Engineer: The target is a eukaryotic ADP-ribosylation factor: MGLTISSLFNRLFGKRQVRILMVGLDAAGKTTILYKLKLGEIVTTIPTIGFNVETVEYKNISFTVWDVGGQDKIRPLWRHYFQNTQGLIFVVDSNDKERIEESREELHKMLNEDELRDATLLVFANKQDLPNAMTAAELTDKLGLHNLRSRQWYIQATCATQGHGLYEGLDWLSNQLSKT

The starting binder is a nanobody: QVQLQESGGGLVQAGGSLRLSCAASGRTFSEYAFGWFRQAPGKEREFVATIYGSGGSTYYTDSVKGRFTISRDNAKNTVYLQMNSLKPDDTAVYYCAAIPILRGPPDDESTYKYWGQGTQVTVSS

Folding the sequences together gives this model.
């Protein structure tokens, strides 16, 4: 038995539509996380070649997922998905030291978008099971989270393949969104 | 869990100085960021200063920049607020607050989970 992730979202069912984006570099574990949520059918849309979007809808809540980075020409298409977004989940591979600066850059580009200025930020420091992974505390510094103002944020260590940390992160996020 | 106890408040003349202390008890002082907030009579509680992690990143509200300094002594599990050049407008109850370093923003009181009981600072003209 135990706690289910879907039950956390009971807090949000009195609200109108709640939109959550989940983004990060390729191979950070976003698709694994999406499957572990067990919220329903995942629908894939390909607005253009090289831009794959996964969506799951659970009652009044939607999750929309894609890879950041890559081709600059597809970035304008992202703005379609920013509208009316309440939550932003940024997934980082805690063991990928070589691309952590790219993750930082992509994160802050997203946070500077006008449509996302009010979004609550959850960071999943994924792949924490790997022996040389950066800690969540180290990633707080490397991702520049200390410098964020006027925005609620939280970083949660996760291992998506084992399901560890997902409930805790989403418990925080759903609680934050219930207050808005 | 962390418990917070402020001390060092009192009455001081304008232009004077006070140092507030916030003793933290509980495990793992280094896993928390700390903030000072204040509430003047008839006003809402407002952010004053915060200090993060072992690197000691600090942030101050504009009205206290250059006059107040927040610091932490990890060996004594204590946070300090050095208040110089005090003005009557600084009169308030000052509260120490704590949040795990994995959460933010540090300048919003709704972020903080643990609070002290407050200490009174009165600045006479």
């Amino acid at each position: 038995m135990g706690l289910t992730i879907s039950s956390l979202f009971n807090r949000l069912f009195g609200k109108r539509q709640v939109r959550i984006l989940m983004v990060g570099l390729d191979a950070a574990g976003k698709t694994t996380i999406l499957y572990k949520l067990k919220l329903g059918e995942i629908v894939t849309t390909i607005p253009t070649i090289g831009f794959n979007v996964e969506t799951v809808e659970y009652k009044n809540i939607s999750f929309t997922v894609w890879d950041v980075g890559g081709q600059d020409k597809i970035r304008p298409l992202w703005r379609h998905y920013f509208q009316n977004t309440q939550g932003l989940i940024f997934v980082v591979d805690s063991n990928d030291k070589e691309r952590i600066e790219e993750s930082r850059e992509e994160l802050h580009k997203m946070l500077n978008e006008d449509e996302l200025r009010d979004a609550t930020l959850l960071v999943f420091a994924n792949k924490q099971d790997l022996p040389n992974a950066m800690t969540a505390a180290e990633l707080t510094d490397k991702l520049g989270l200390h410098n964020l103002r006027s925005r609620q944020w939280y970083i949660q260590a996760t291992c998506a393949t084992q399901g560890h940390g997902l409930y805790e992160g989403l418990d925080w996020l759903s609680n934050q969104l219930s207050k808005t | 869990q962390v418990q917070l106890q402020e001390s060092g408040g009192g009455l001081v003349q304008a232009g004077g100085s006070l140092r507030l202390s916030c003793a933290a008890s509980g495990r793992t002082f280094s896993e928390y960021a700390f903030g000072w907030f204040r509430q003047a009579p008839g006003k809402e509680r407002e952010f004053v200063a915060t200090i993060y992690g072992s690197g000691g990143s600090t942030y101050y509200t504009d009205s206290v920049k250059g006059r107040f300094t927040i610091s932490r002594d990890n060996a004594k599990n204590t946070v300090y607020l050095q208040m110089n050049s005090l003005k009557p407008d600084d009169t308030a109850v000052y509260y120490c607050a704590a949040i795990p370093i994995l959460r933010g923003p540090p300048d919003d009181e709704s972020t903080y989970k643990y609070w002290g009981q407050g200490t009174q600072v009165t600045v006479s003209s």

Where do they meet?

Analyst: The site spans the target's Trp153–Ile155 strand, its Leu148–Gln152 loop, and helical residues including Ala136, Ala137 and His146. The binder's CDR3 loop runs along the strand, with CDR2 near His146. Numbering is sequential along each chain, with no antibody scheme, and mutations are always in the binder. Every structure and effect on binding here is computed, not measured.

Engineer: The first candidate combines Ile101 to Met with Gly104 to Tyr. Ile101 grazes target Ala137, Thr140 and Trp153, while Gly104 shares a backbone hydrogen bond with Trp153. What happens to binding?

Analyst: It is predicted to suffer, and no reliable pose emerges. Either mutation could be responsible. The starting design remains the baseline.

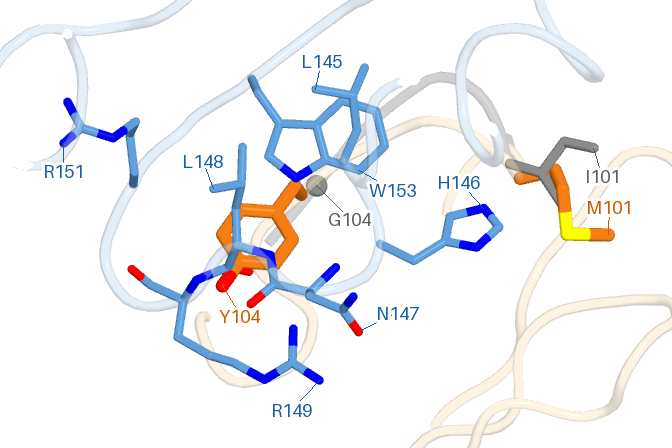
Gly104 to Tyr and Ile101 to Met, overlaid on the earlier pose near target His146 and Trp153, with old side chains gray, new ones orange and target residues blue. In every panel, a dashed line is a polar contact in that particular model; a bond that most other predictions lack is treated as absent in the text.

Engineer: Arg103 rests against target Tyr154. Does Arg103 to Ala destabilize the association?

Analyst: Yes, the modelled association is less stable, with no clear placement. Arginine's long side chain may provide useful cover for that ring.

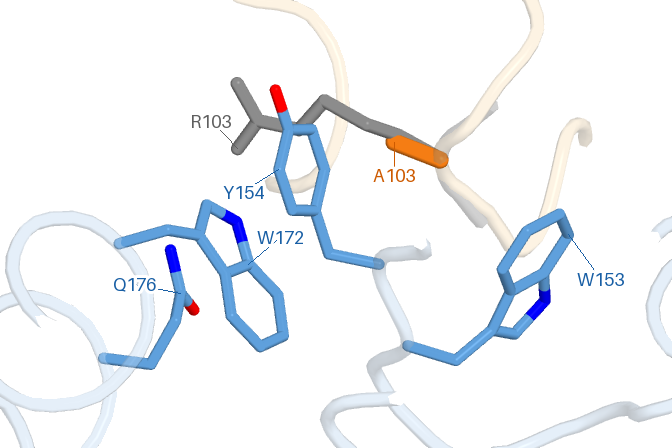
Arg103 to Ala beside target Tyr154 and Trp172.

Engineer: Does Ile101 to Pro, at that glancing contact, help or harm?

Analyst: It harms predicted binding and leaves the pose uncertain. Proline may restrict the backbone just before it meets the target strand.

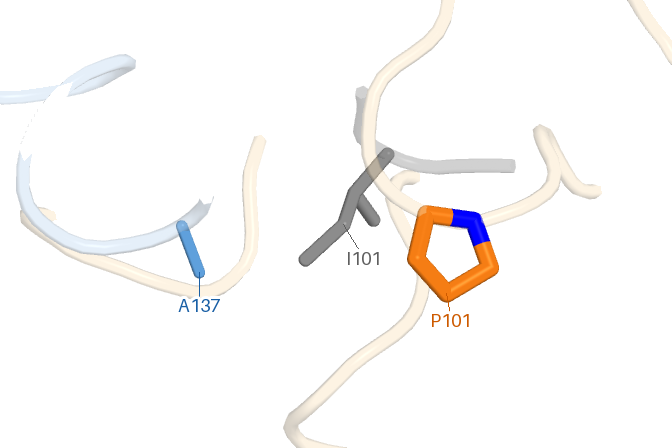
Ile101 to Pro near target Ala137.

Engineer: Take Thr28 to Asn, Pro100 to Ser and Leu102 to Tyr. Only Leu102 has steady contacts, against target Ala136, Ala137 and Ile155, with a backbone bond to Ile155. Might this bind more poorly?

Analyst: No, it is expected to bind better and becomes the baseline. Tyr102 keeps those contacts, while the other two still make none. The ring may cover this nonpolar patch better, or serine may relax the loop, but their effects cannot be separated.

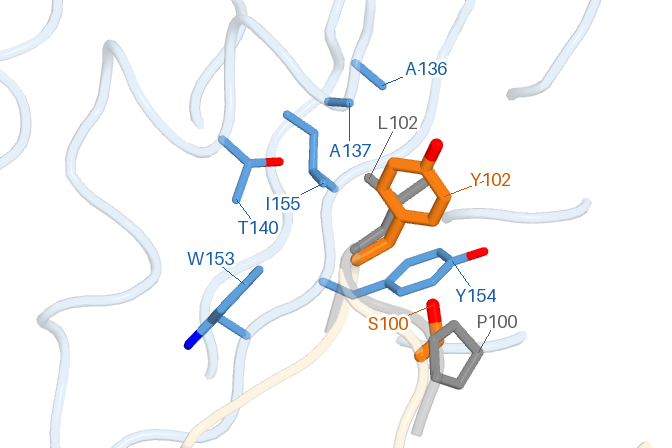
Leu102 to Tyr and Pro100 to Ser, with target Ala136, Ala137 and Ile155.

Engineer: Tyr52 lies against target His146 and Trp153. What would Tyr52 to Trp do to binding strength?

Analyst: The prediction is a large weakening, without a dependable pose. The larger ring may not fit the same spot in these surroundings.

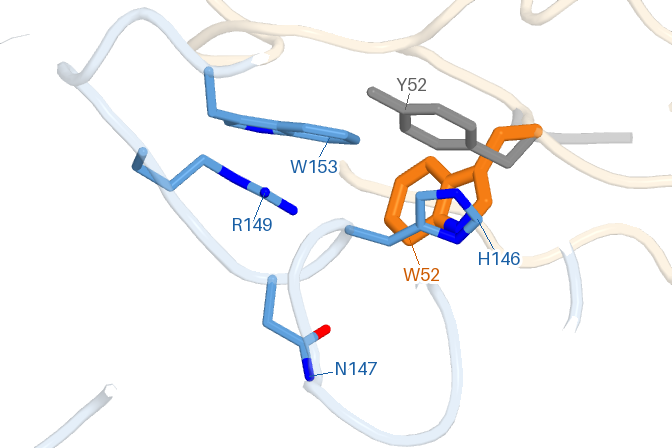
Tyr52 to Trp, overlaid on the earlier pose near target His146 and Trp153.

Engineer: Arg103 touches target Tyr154, and Thr111 hydrogen-bonds to target Gln152. Does Arg103 to Ala with Thr111 to Gly reduce affinity?

Analyst: Yes, predicted affinity falls. Ala103 still reaches Tyr154, and binder Asp108 takes over bonding to Gln152, but binder Tyr59 and Pro105 lose target Arg149. That suggests a shift extending beyond the mutated positions.

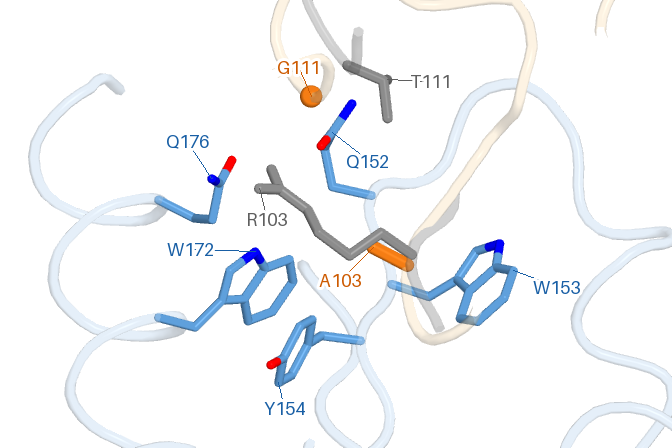
Arg103 to Ala and Thr111 to Gly, with target Gln152 and Tyr154.

Engineer: Now Tyr52 to Trp with Pro106 to Phe. Tyr52 meets target His146 and Trp153, and Pro106 meets target Arg149. The effect on binding?

Analyst: A predicted improvement, and both carry forward. Trp52 now lies against target Thr140, Asp141 and His146, while Phe106 covers His146 and Trp153. Since Trp52 alone fares much worse, phenylalanine plausibly fills the place Tyr52 vacates, though no candidate adds Phe106 alone.

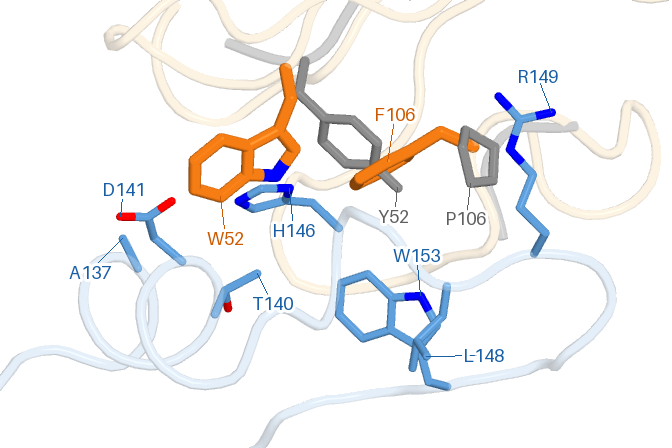
Tyr52 to Trp and Pro106 to Phe, with target Thr140, Asp141, His146 and Trp153.

Engineer: Ser57 brushes target His146, while Tyr102 and Gly104 bond to the strand. Do Ser57 to Phe, Tyr102 to Val and Gly104 to Arg make the complex less stable?

Analyst: Yes, far less stable in the prediction, with no trustworthy pose. Disturbed strand pairing is plausible, but no single mutation can be blamed.

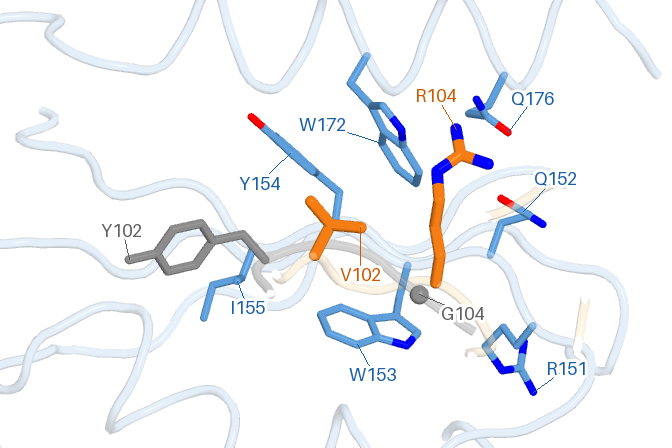
Tyr102 to Val and Gly104 to Arg, overlaid on the earlier pose along target Trp153–Ile155.

Engineer: Tyr59 currently touches and hydrogen-bonds to target His146 and Asn147, and Gly104 pairs with target Trp153. Does Tyr59 to His with Gly104 to Trp help or harm?

Analyst: It greatly harms predicted binding, and placement is unresolved. Tryptophan might crowd the strand, or histidine might fall short of tyrosine's partners.

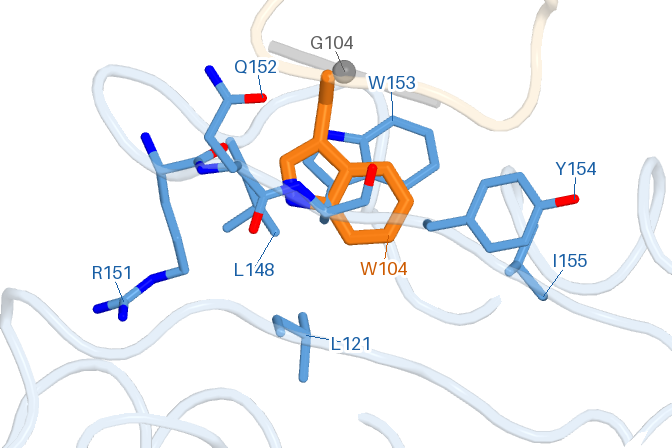
Gly104 to Trp, overlaid on the earlier pose near target Gln152 and Trp153.

Engineer: Gly53 in CDR2 has no lasting target contact. Should Gly53 to Ser bind more poorly?

Analyst: No, better binding is expected, making this the baseline. Ser53 has no steady contact either, and binder Tyr59 loses target Asn147, so the contacts don't explain the gain.

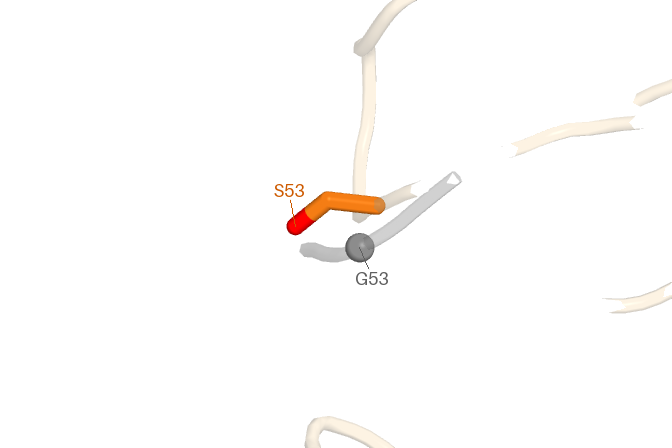
Gly53 to Ser, with no target residue near enough to draw.

Engineer: Tyr59 now touches target Arg149, Ile101 still skims the surface, and Pro105 nestles against target Arg149, Arg151 and Gln152. What do you expect from Tyr59 to Phe, Ile101 to Phe and Pro105 to Ser?

Analyst: Much weaker predicted binding, with no settled pose. Losing proline's rigidity and packing could matter, though the other mutations may contribute.

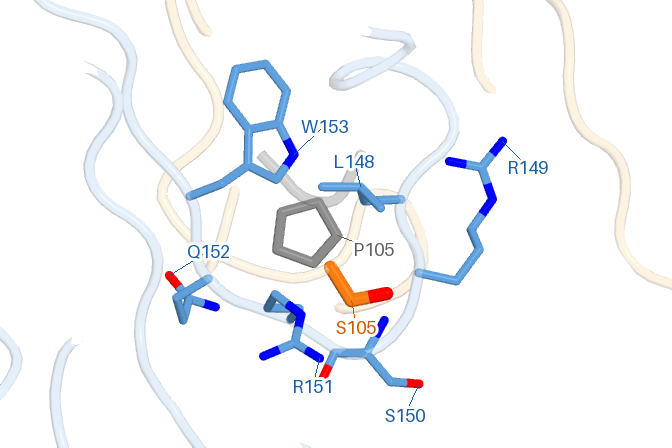
Pro105 to Ser, overlaid on the earlier pose near target Arg149, Arg151 and Gln152.

Engineer: Does Gly104 to Met alone, at the backbone bond to target Trp153, reduce affinity?

Analyst: Yes, computed affinity drops sharply, and no reliable pose remains. This position probably needs glycine's small size or backbone freedom, which fits every candidate that replaces it.

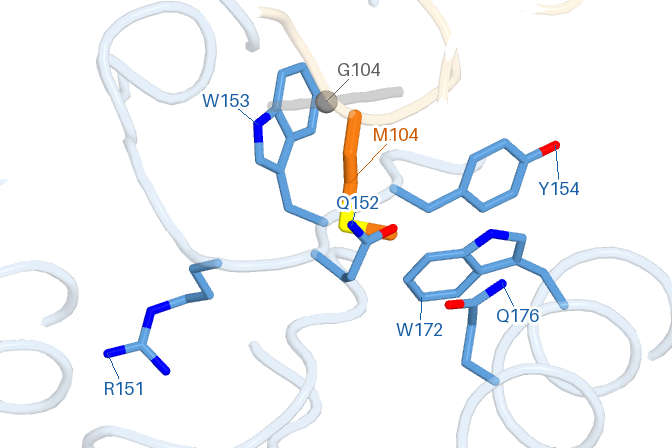
Gly104 to Met, overlaid on the earlier pose near target Trp153 and Tyr154.

Engineer: Ile99 makes no steady target contact. How does Ile99 to Gly affect binding?

Analyst: It improves predicted binding and joins the baseline. Gly99 makes no steady contact itself, but binder Asp108 gains a hydrogen bond to target Gln152. Added flexibility may let CDR3 settle better.

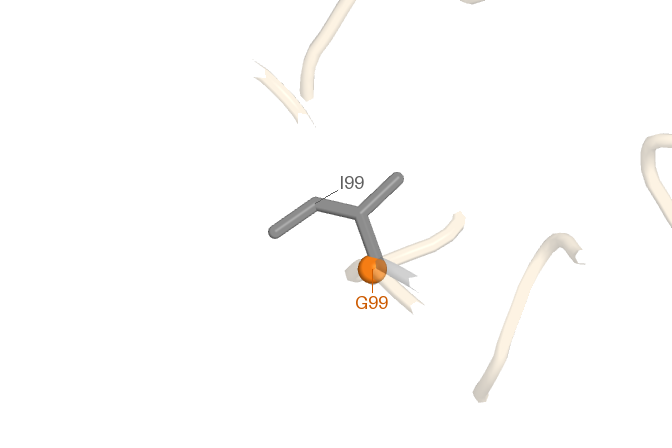
Ile99 to Gly, with no target residue close enough to show.

Engineer: Tyr102 covers target Ala136, Ala137 and Ile155. Does Tyr102 to Gln loosen the association?

Analyst: Yes, modelled stability declines. Gln102 keeps the backbone pairing and adds a hydrogen bond to Ile155's backbone, but loses Ala137. Nonpolar coverage seems worth more here than the extra bond.

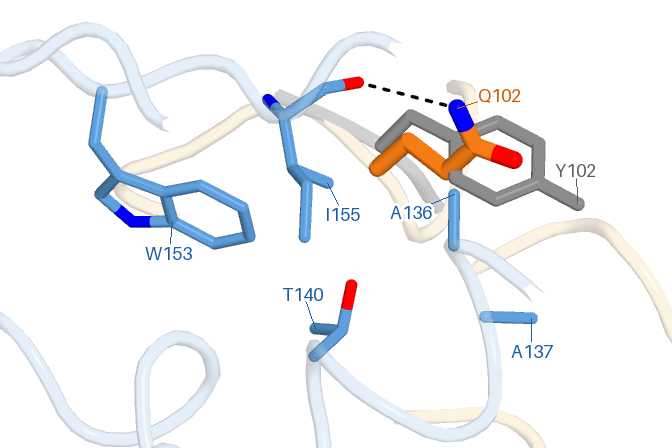
Tyr102 to Gln beside target Ala136, Ala137 and Ile155.

Engineer: Phe106 sits against target His146 and Trp153. Plainly, does Phe106 to Leu help or harm?

Analyst: It harms predicted binding severely. Leu106 keeps His146 but loses Trp153. Binder Trp52 loses target Thr140 and Asp141, and binder Asp107 loses target Arg149. A new bond from binder Ile101's backbone to His146 doesn't compensate. The flat ring probably supports the surrounding contacts.

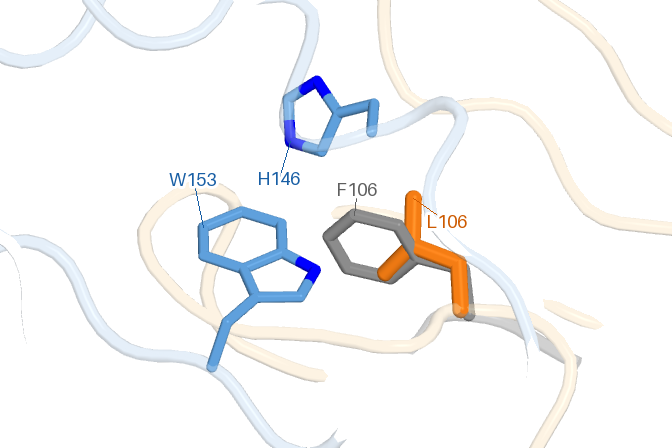
Phe106 to Leu beside target His146 and Trp153.

Engineer: Asp107 lies against target Arg149. Might Asp107 to Lys bind more poorly?

Analyst: Yes, far poorer binding is expected, with no convincing pose. Swapping a negative charge for a positive one beside arginine likely introduces repulsion.

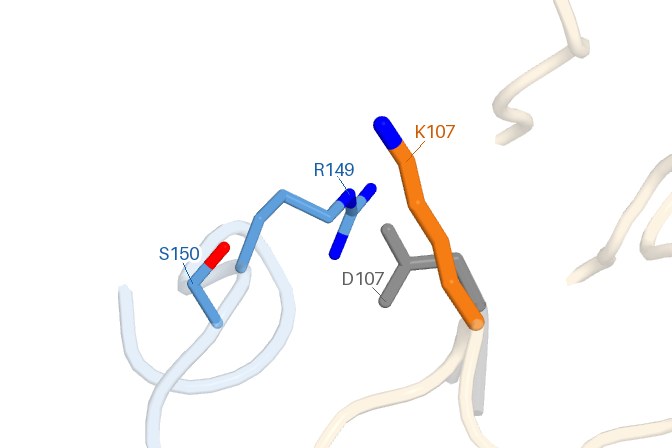
Asp107 to Lys, overlaid on the earlier pose near target Arg149 and Ser150.

Engineer: Which design comes out best overall?

Analyst: The one carrying Thr28 to Asn, Tyr52 to Trp, Gly53 to Ser, Ile99 to Gly, Pro100 to Ser, Leu102 to Tyr and Pro106 to Phe. It is predicted to bind far better than the start, with a confidently modelled interface.

Its sequence is: QVQLQESGGGLVQAGGSLRLSCAASGRNFSEYAFGWFRQAPGKEREFVATIWSSGGSTYYTDSVKGRFTISRDNAKNTVYLQMNSLKPDDTAVYYCAAGSIYRGPFDDESTYKYWGQGTQVTVSS

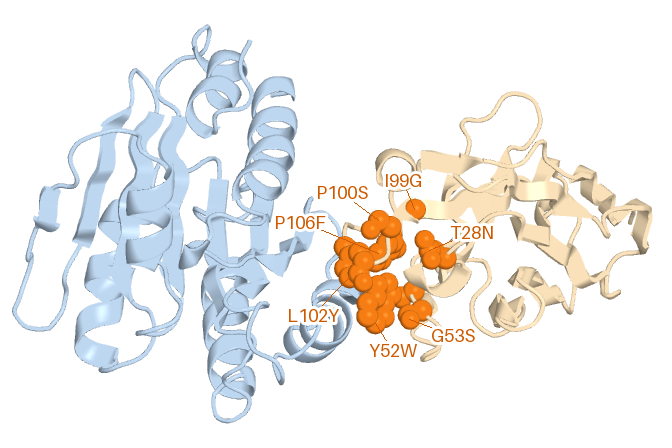
The final complex, with the target pale blue, the binder pale orange and side chains that differ from the start as orange spheres.

Engineer: What does this target want from a binder?

Analyst: The predictions favor CDR3 pairing backbone to backbone with the target strand, Tyr102 with target Ile155 and Gly104 with target Trp153. Aromatic side chains surround that pairing: Tyr102 on target Ala136 and Ala137, Phe106 on target His146 and Trp153, and Trp52, when accompanied by Phe106, on target Thr140, Asp141 and His146.

They also favor keeping the long Arg103 against target Tyr154 and the acidic Asp107 beside target Arg149. Binder Tyr59, Pro105 and Asp108 complete the contacts with the target loop, though their individual worth is untested. Positions without direct contact count too, with serine preferred at binder position 53 and glycine at 99.

In the binder, they argue against bulk at 104, proline at 101, glutamine at 102, a smaller aliphatic side chain at 106 and positive charge at 107.